Client: The target is the bacterial divalent-cation tolerance protein CutA: MAQPLTLCLTTEASEAQAEALAQALVERGLAACVALTPMRSLYRWRGTLERSQEVQLLIKTSPSRLAELEAAVRQLHSYDTPEWIHWPAEASAAYGAWVAEGCS

The starting nanobody, numbered sequentially along its chain, is: QVQLVESGGGVVQAGGSLRLSCAASGSSEDINRLAWYRQAPGNVRRLVAAIKVRTNAENYEDSVRGRFTISRDNAENTVSLQMNSLKPEDTAIYYCNVIRAKYGFRPGDASWGQGTQVTVSS

This is the structural model for those sequences.
Amino acid sequence: MAQPLTLCLTTEASEAQAEALAQALVERGLAACVALTPMRSLYRWRGTLERSQEVQLLIKTSPSRLAELEAAVRQLHSYDTPEWIHWPAEASAAYGAWVAEGCS
Amino acid sequence: QVQLVESGGGVVQAGGSLRLSCAASGSSEDINRLAWYRQAPGNVRRLVAAIKVRTNAENYEDSVRGRFTISRDNAENTVSLQMNSLKPEDTAIYYCNVIRAKYGFRPGDASWGQGTQVTVSS
């Protein structure tokens, strides 16, 4: 039986900042799990190709907590305009129930 | 590259006050945000207070709101954290942090200090 959840992506400037954000979100019950992945980003900025090292956060939350989660990320995130991408997903029944419990 | 040096930590009795300072030197252009984080034993770093350079907006962790005040001094290139009404649970290593980035959607480049210990005795 599929269970709905919401996945969100953002990035932080360092492992320490990513861990700090992830811990705050889980402690507040706004995410059941946050997966952290070091990554390299390439992007164009005013005609110049730039490169950065970042840490991606994949946030697993319930659909009902998305608005509050977004507000907390805006408060806590170190960037001025952070990446914020989210989409609905289907989870297995057991995993989805676990996510819902973590966000209650 | 920004170099950060913290000072002002120490041992203080509950109810007391401390003022932490962080001097930023080197390539301090494009600093977008200055912040203090803290790390208690066995935990990860947590945001305590931040100030955004463009807007001067201040942000505080709920547990310190009303007790701690972040401020910056552009002339001396410093950021400070005034900590009043200290509690034993404020015991931690405090880290100065800056984010360098131009405006907009650019990823930030983080710099960290080495940390200064604050110990609050009950």
């Amino acid at each position: 039986m599929a269970q709905p959840l919401t996945l969100c992506l953002t990035t932080e400037a360092s492992e320490a900042q990513a861990e700090a954000l992830a811990q705050a979100l889980v402690e507040r019950g706004l995410a059941a799990c946050v997966a952290l992945t070091p990554m390299r980003s390439l992007y164009r900025w005013r005609g110049t190709l730039e490169r950065s090292q970042e840490v991606q956060l994949l946030i697993k939350t319930s659909p009902s907590r998305l608005a509050e989660l977004e507000a907390a990320v805006r408060q806590l995130h170190s960037y001025d305009t952070p990446e914020w991408i989210h989409w609905p997903a289907e989870a297995s029944a057991a995993y989805g129930a676990w996510v819902a419990e973590g966000c209650s | 590259q920004v170099q950060l040096v913290e000072s002002g930590g120490g041992v203080v009795q509950a109810g007391g006050s401390l003022r932490l300072s962080c001097a930023a030197s080197g390539s301090s252009e494009d600093i977008n945000r200055l912040a203090w984080y803290r790390q208690a034993p066995g935990n990860v770093r947590r945001l305590v207070a931040a100030i955004k350079v463009r807007t001067n907006a201040e942000n505080y962790e709920d547990s310190v709101r009303g007790r701690f005040t972040i401020s910056r001094d552009n002339a001396e290139n410093t950021v400070s954290l005034q900590m009043n009404s200290l509690k034993p649970e404020d015991t931690a290593i405090y880290y100065c942090n800056v984010i360098r980035a131009k405006y907009g959607f650019r990823p930030g480049d983080a710099s960290w200090g080495q940390g200064t210990q604050v110990t609050v005795s009950s």

Consultant: All structures and binding effects here come from computational prediction, not from experiment.

Client: What does the first step, N97R in the binder's CDR3, do?

Consultant: Predicted binding is greatly reduced. N97 hydrogen-bonds to the target's Q17, whereas the arginine variant has no reliable placement. The long, charged side chain may not fit where a small amide does.

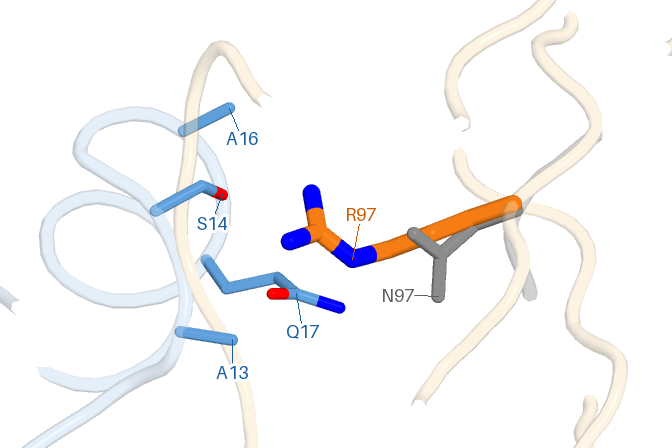
N97R overlaid on the earlier pose near target A13, S14, A16 and Q17, with the old side chain gray, the new one orange and target residues blue. Throughout, dashed lines are the polar contacts of just the one model drawn; the text follows the consensus of the predictions, so the two can differ.

Client: And F105K, in the same loop?

Consultant: It reduces predicted binding. F105 rests against the target's T81, and with lysine the complex becomes uncertain, suggesting that this spot prefers a nonpolar group.

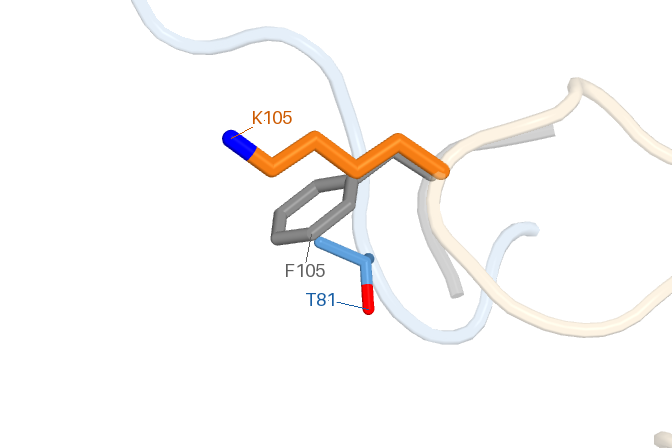
F105K beside target T81.

Client: How does I99N fare?

Consultant: Predicted binding improves, making this the baseline. In CDR3, I99 simply leans on the target's S78. Asparagine hydrogen-bonds to both the side chain and backbone of S78, and to Q17. An amide can donate and accept hydrogen bonds, which likely suits this polar patch.

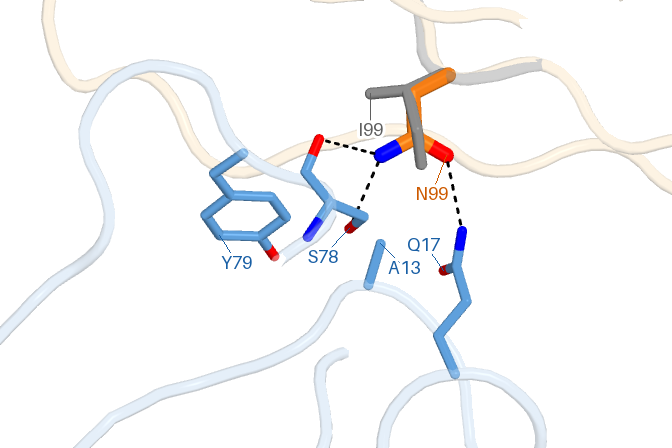
I99N among target A13, Q17, S78 and Y79.

Client: What about P107Q+A110M in CDR3?

Consultant: Predicted binding is sharply reduced. P107 lies against the target's Y43 and E54, while A110 grazes A13, S14 and Q17. The variant has no dependable pose. Losing proline's rigidity or adding methionine's bulk could be responsible.

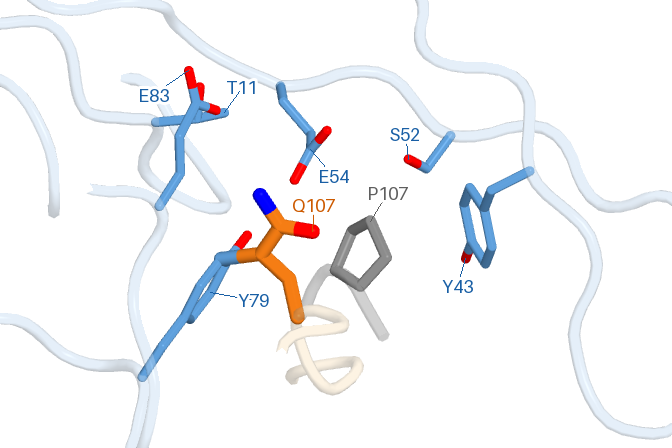
P107Q with target T11, Y43, S52, E54, Y79 and E83.

Client: And N59D+A110G?

Consultant: The pair greatly reduces predicted binding. N59, in CDR2, hydrogen-bonds to the side chain and backbone of the target's Q75, but the variant cannot be placed with confidence. Aspartate lacks the amide's donor group and glycine may loosen CDR3, so either could matter.

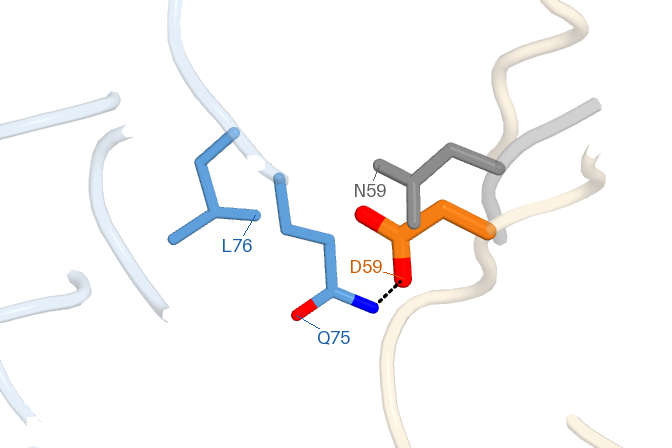
N59D near target Q75 and L76.

Client: What happens with R33P in CDR1?

Consultant: Predicted binding is much reduced. R33 sits against the target's S78, and proline leaves the binding mode unresolved. It may both remove that support and distort the backbone.

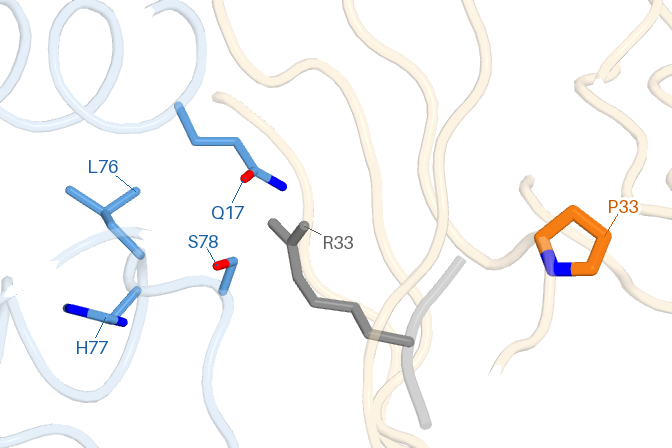
R33P overlaid on the earlier pose, with target Q17, L76, H77 and S78.

Client: How about Y103V+A110L in CDR3?

Consultant: There is a large reduction in predicted binding. Y103 only brushes the target's W45 and R46, and A110's contacts are similarly light, yet no trustworthy pose remains. Such faint contacts do not explain the loss.

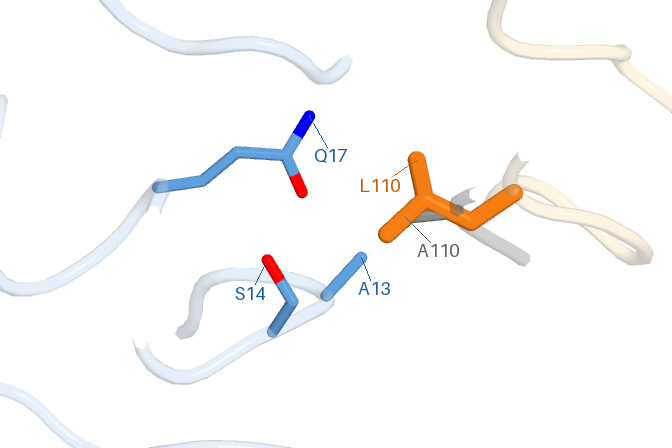
A110L near target A13, S14 and Q17.

Client: What do N97H+G108L, both in CDR3, do?

Consultant: They strongly reduce predicted binding. The baseline has hydrogen bonds from N97 to the target's Q17 and from the G108 backbone to Y79; the variant has no credible placement. This fits a need for a small amide at 97, though leucine may contribute.

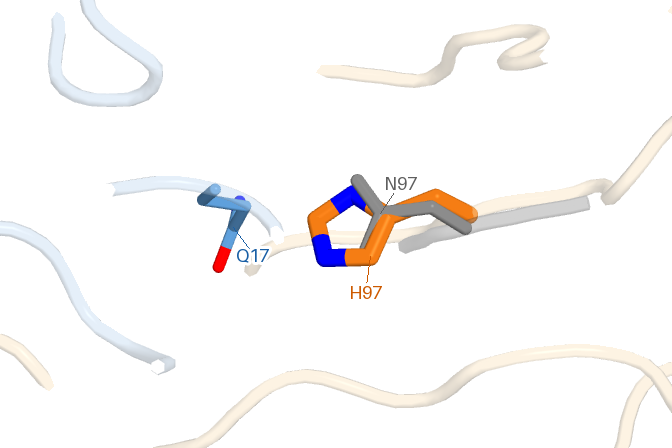
N97H beside target Q17.

Client: And N99F+Y103S?

Consultant: Predicted binding is reduced. F99 touches the target's A13, S78 and Y79 but cannot make asparagine's hydrogen bonds, while S103 meets W45. Binder R33 gains a hydrogen bond to the target's L76 backbone, and G108 loses its bond to Y79. The missing amide is a plausible cause, although the two mutations are not separated.

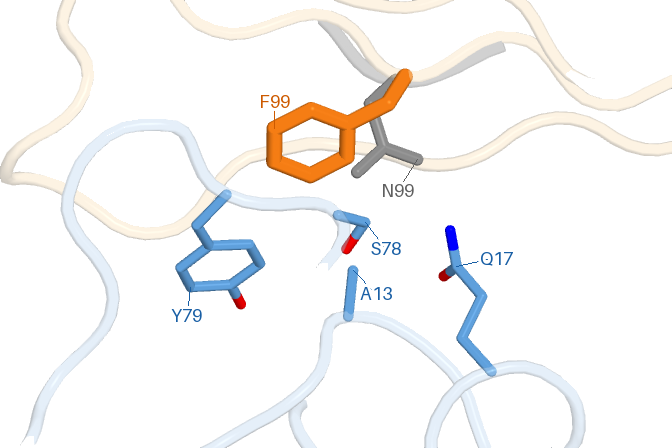
N99F among target A13, Q17, S78 and Y79.

Client: What comes of R33K+A110Q?

Consultant: Predicted binding is heavily reduced. R33's contact with the target's S78 and A110's light touch near A13 give way to an uncertain complex. Keeping the positive charge at 33 does not protect this pair, but glutamine could be the problem.

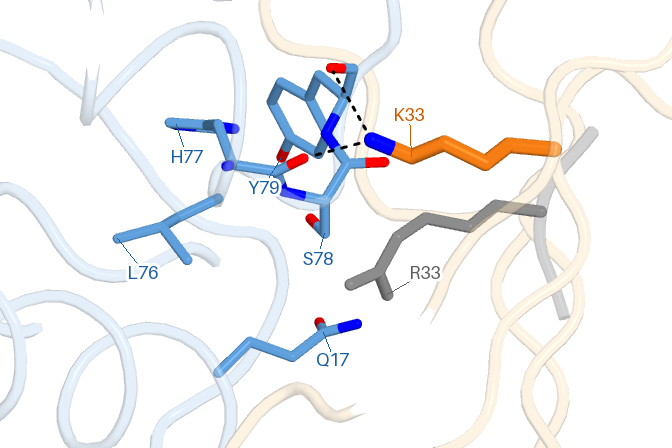
R33K with target Q17, L76, H77, S78 and Y79.

Client: And R33T+K52V?

Consultant: These reduce predicted binding substantially, with no reliable pose. Besides replacing R33 at the target's S78, they shorten CDR2's K52, which skims R74, Y79 and D80. Removing two positive charges near the acidic D80 may hurt.

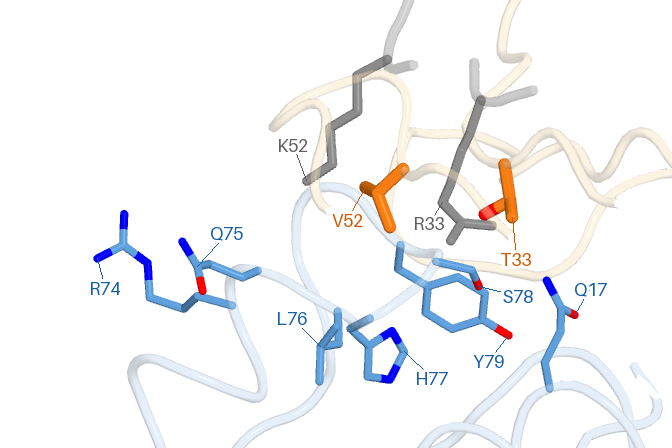
R33T+K52V with target Q17 and R74 through Y79.

Client: What does T55K do in CDR2?

Consultant: It improves predicted binding and joins the baseline. T55 has no consistent target contact, whereas lysine reaches D80 and hydrogen-bonds to its backbone. Length and complementary charge probably both help. Binder K52 also gains hydrogen bonds to the backbone of the target's R74 and H77, and P107 meets S52, although Y37 loses touch with Q17.

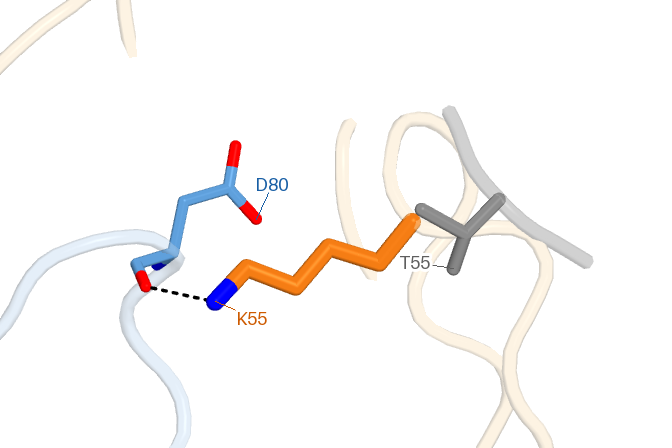
T55K beside target D80.

Client: How does F105I compare?

Consultant: Predicted binding is essentially unchanged, and the baseline keeps F105. Isoleucine rests on the target's T81 just as phenylalanine does. Taken with the lysine result, this suggests that nonpolar character matters more than the ring.

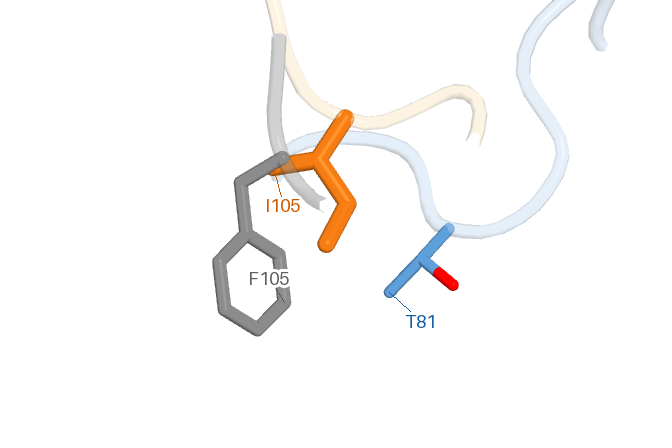
F105I beside target T81.

Client: And Y103N?

Consultant: Predicted binding is improved, so this becomes the baseline. Y103 by now lies against the target's W45, and asparagine keeps that contact. Binder R106 gains salt bridges to the target's E54 and E83, while K52 meets S78. The backbone hydrogen bonds from K52 to R74 and from N99 to S78 disappear. The smaller residue may let CDR3 settle closer to the glutamates.

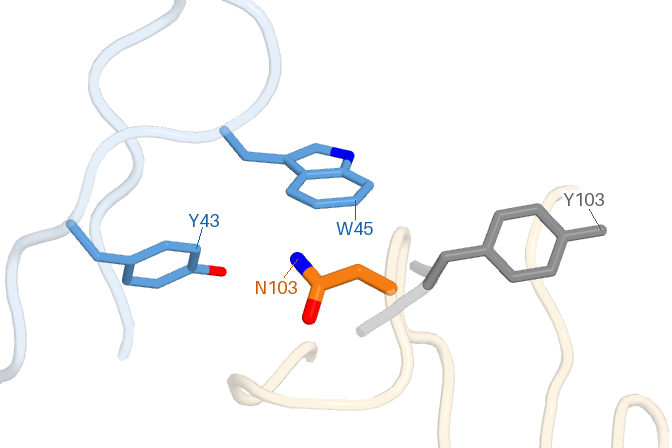
Y103N near target Y43 and W45.

Client: What about S28T+G108R?

Consultant: Together they improve predicted binding, and both are carried forward. Position 28, in CDR1, has no stable target contact before or after. G108 grazes the target's S52, while arginine finds no lasting partner. Binder P107 gains a contact with A13, but the contacts give no clear explanation, and neither mutation can take the credit alone.

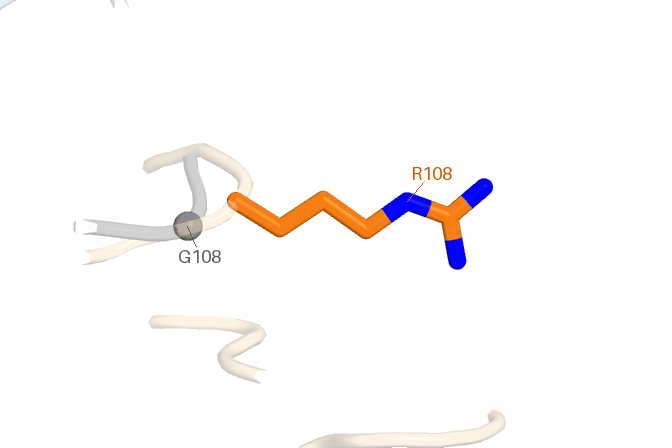
G108R, with no target residue close enough to be drawn.

Client: And N32F in CDR1?

Consultant: Predicted binding is greatly reduced. N32 hydrogen-bonds to the target's D80, whereas phenylalanine leans on S78 and Y79. Binder N99 loses its hydrogen bond to S78, and the contacts of L47 with L76 and K102 with E50 go too. The ring probably disrupts a polar network that packing cannot replace.

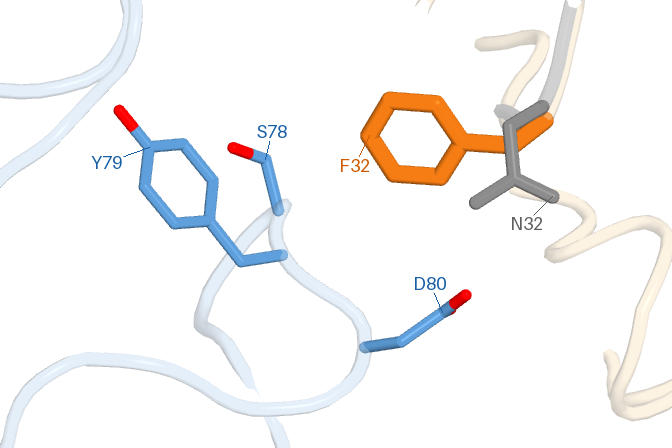
N32F with target S78, Y79 and D80.

Client: Which design is best overall?

Consultant: The one carrying S28T+T55K+I99N+Y103N+G108R. Its predicted binding is greatly improved over the start, and its interface is confidently modelled: QVQLVESGGGVVQAGGSLRLSCAASGSTEDINRLAWYRQAPGNVRRLVAAIKVRKNAENYEDSVRGRFTISRDNAENTVSLQMNSLKPEDTAIYYCNVNRAKNGFRPRDASWGQGTQVTVSS

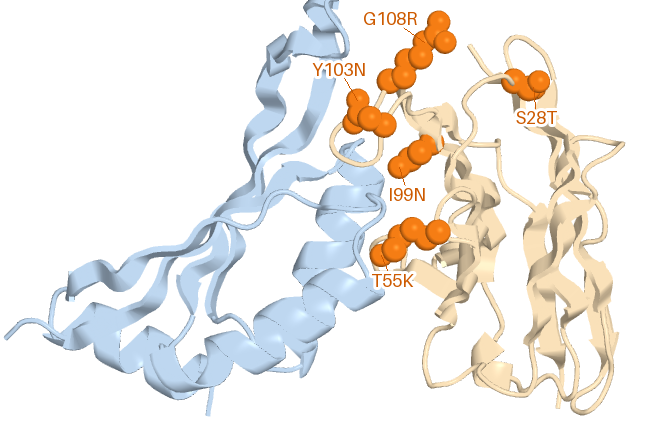
The final complex, with the target pale blue, the binder pale orange and side chains that differ from the start as orange spheres.

Client: So what does this target want from a binder?

Consultant: Around the target's Q17 and Q75 through D80, the predictions favor compact amides: binder N32 at D80, N59 at Q75, N97 at Q17, and N99 between Q17 and S78. Long, basic side chains complement them, with R33 at S78, K52 along the loop backbone and K55 at D80.

Near the target's strands, they favor K102 facing E50, R106 facing E54 and E83, asparagine over tyrosine at 103, and a nonpolar residue at 105 against T81. The binder's framework covers the nearby helix through Y37, V44, R45 and W112, with R46 pairing with the target's E27, though no step varies these.

The predictions argue against phenylalanine at 32, proline at 33, arginine at 97 and lysine at 105. Keeping P107 and A110 also looks prudent, although their replacements appear only in paired mutations.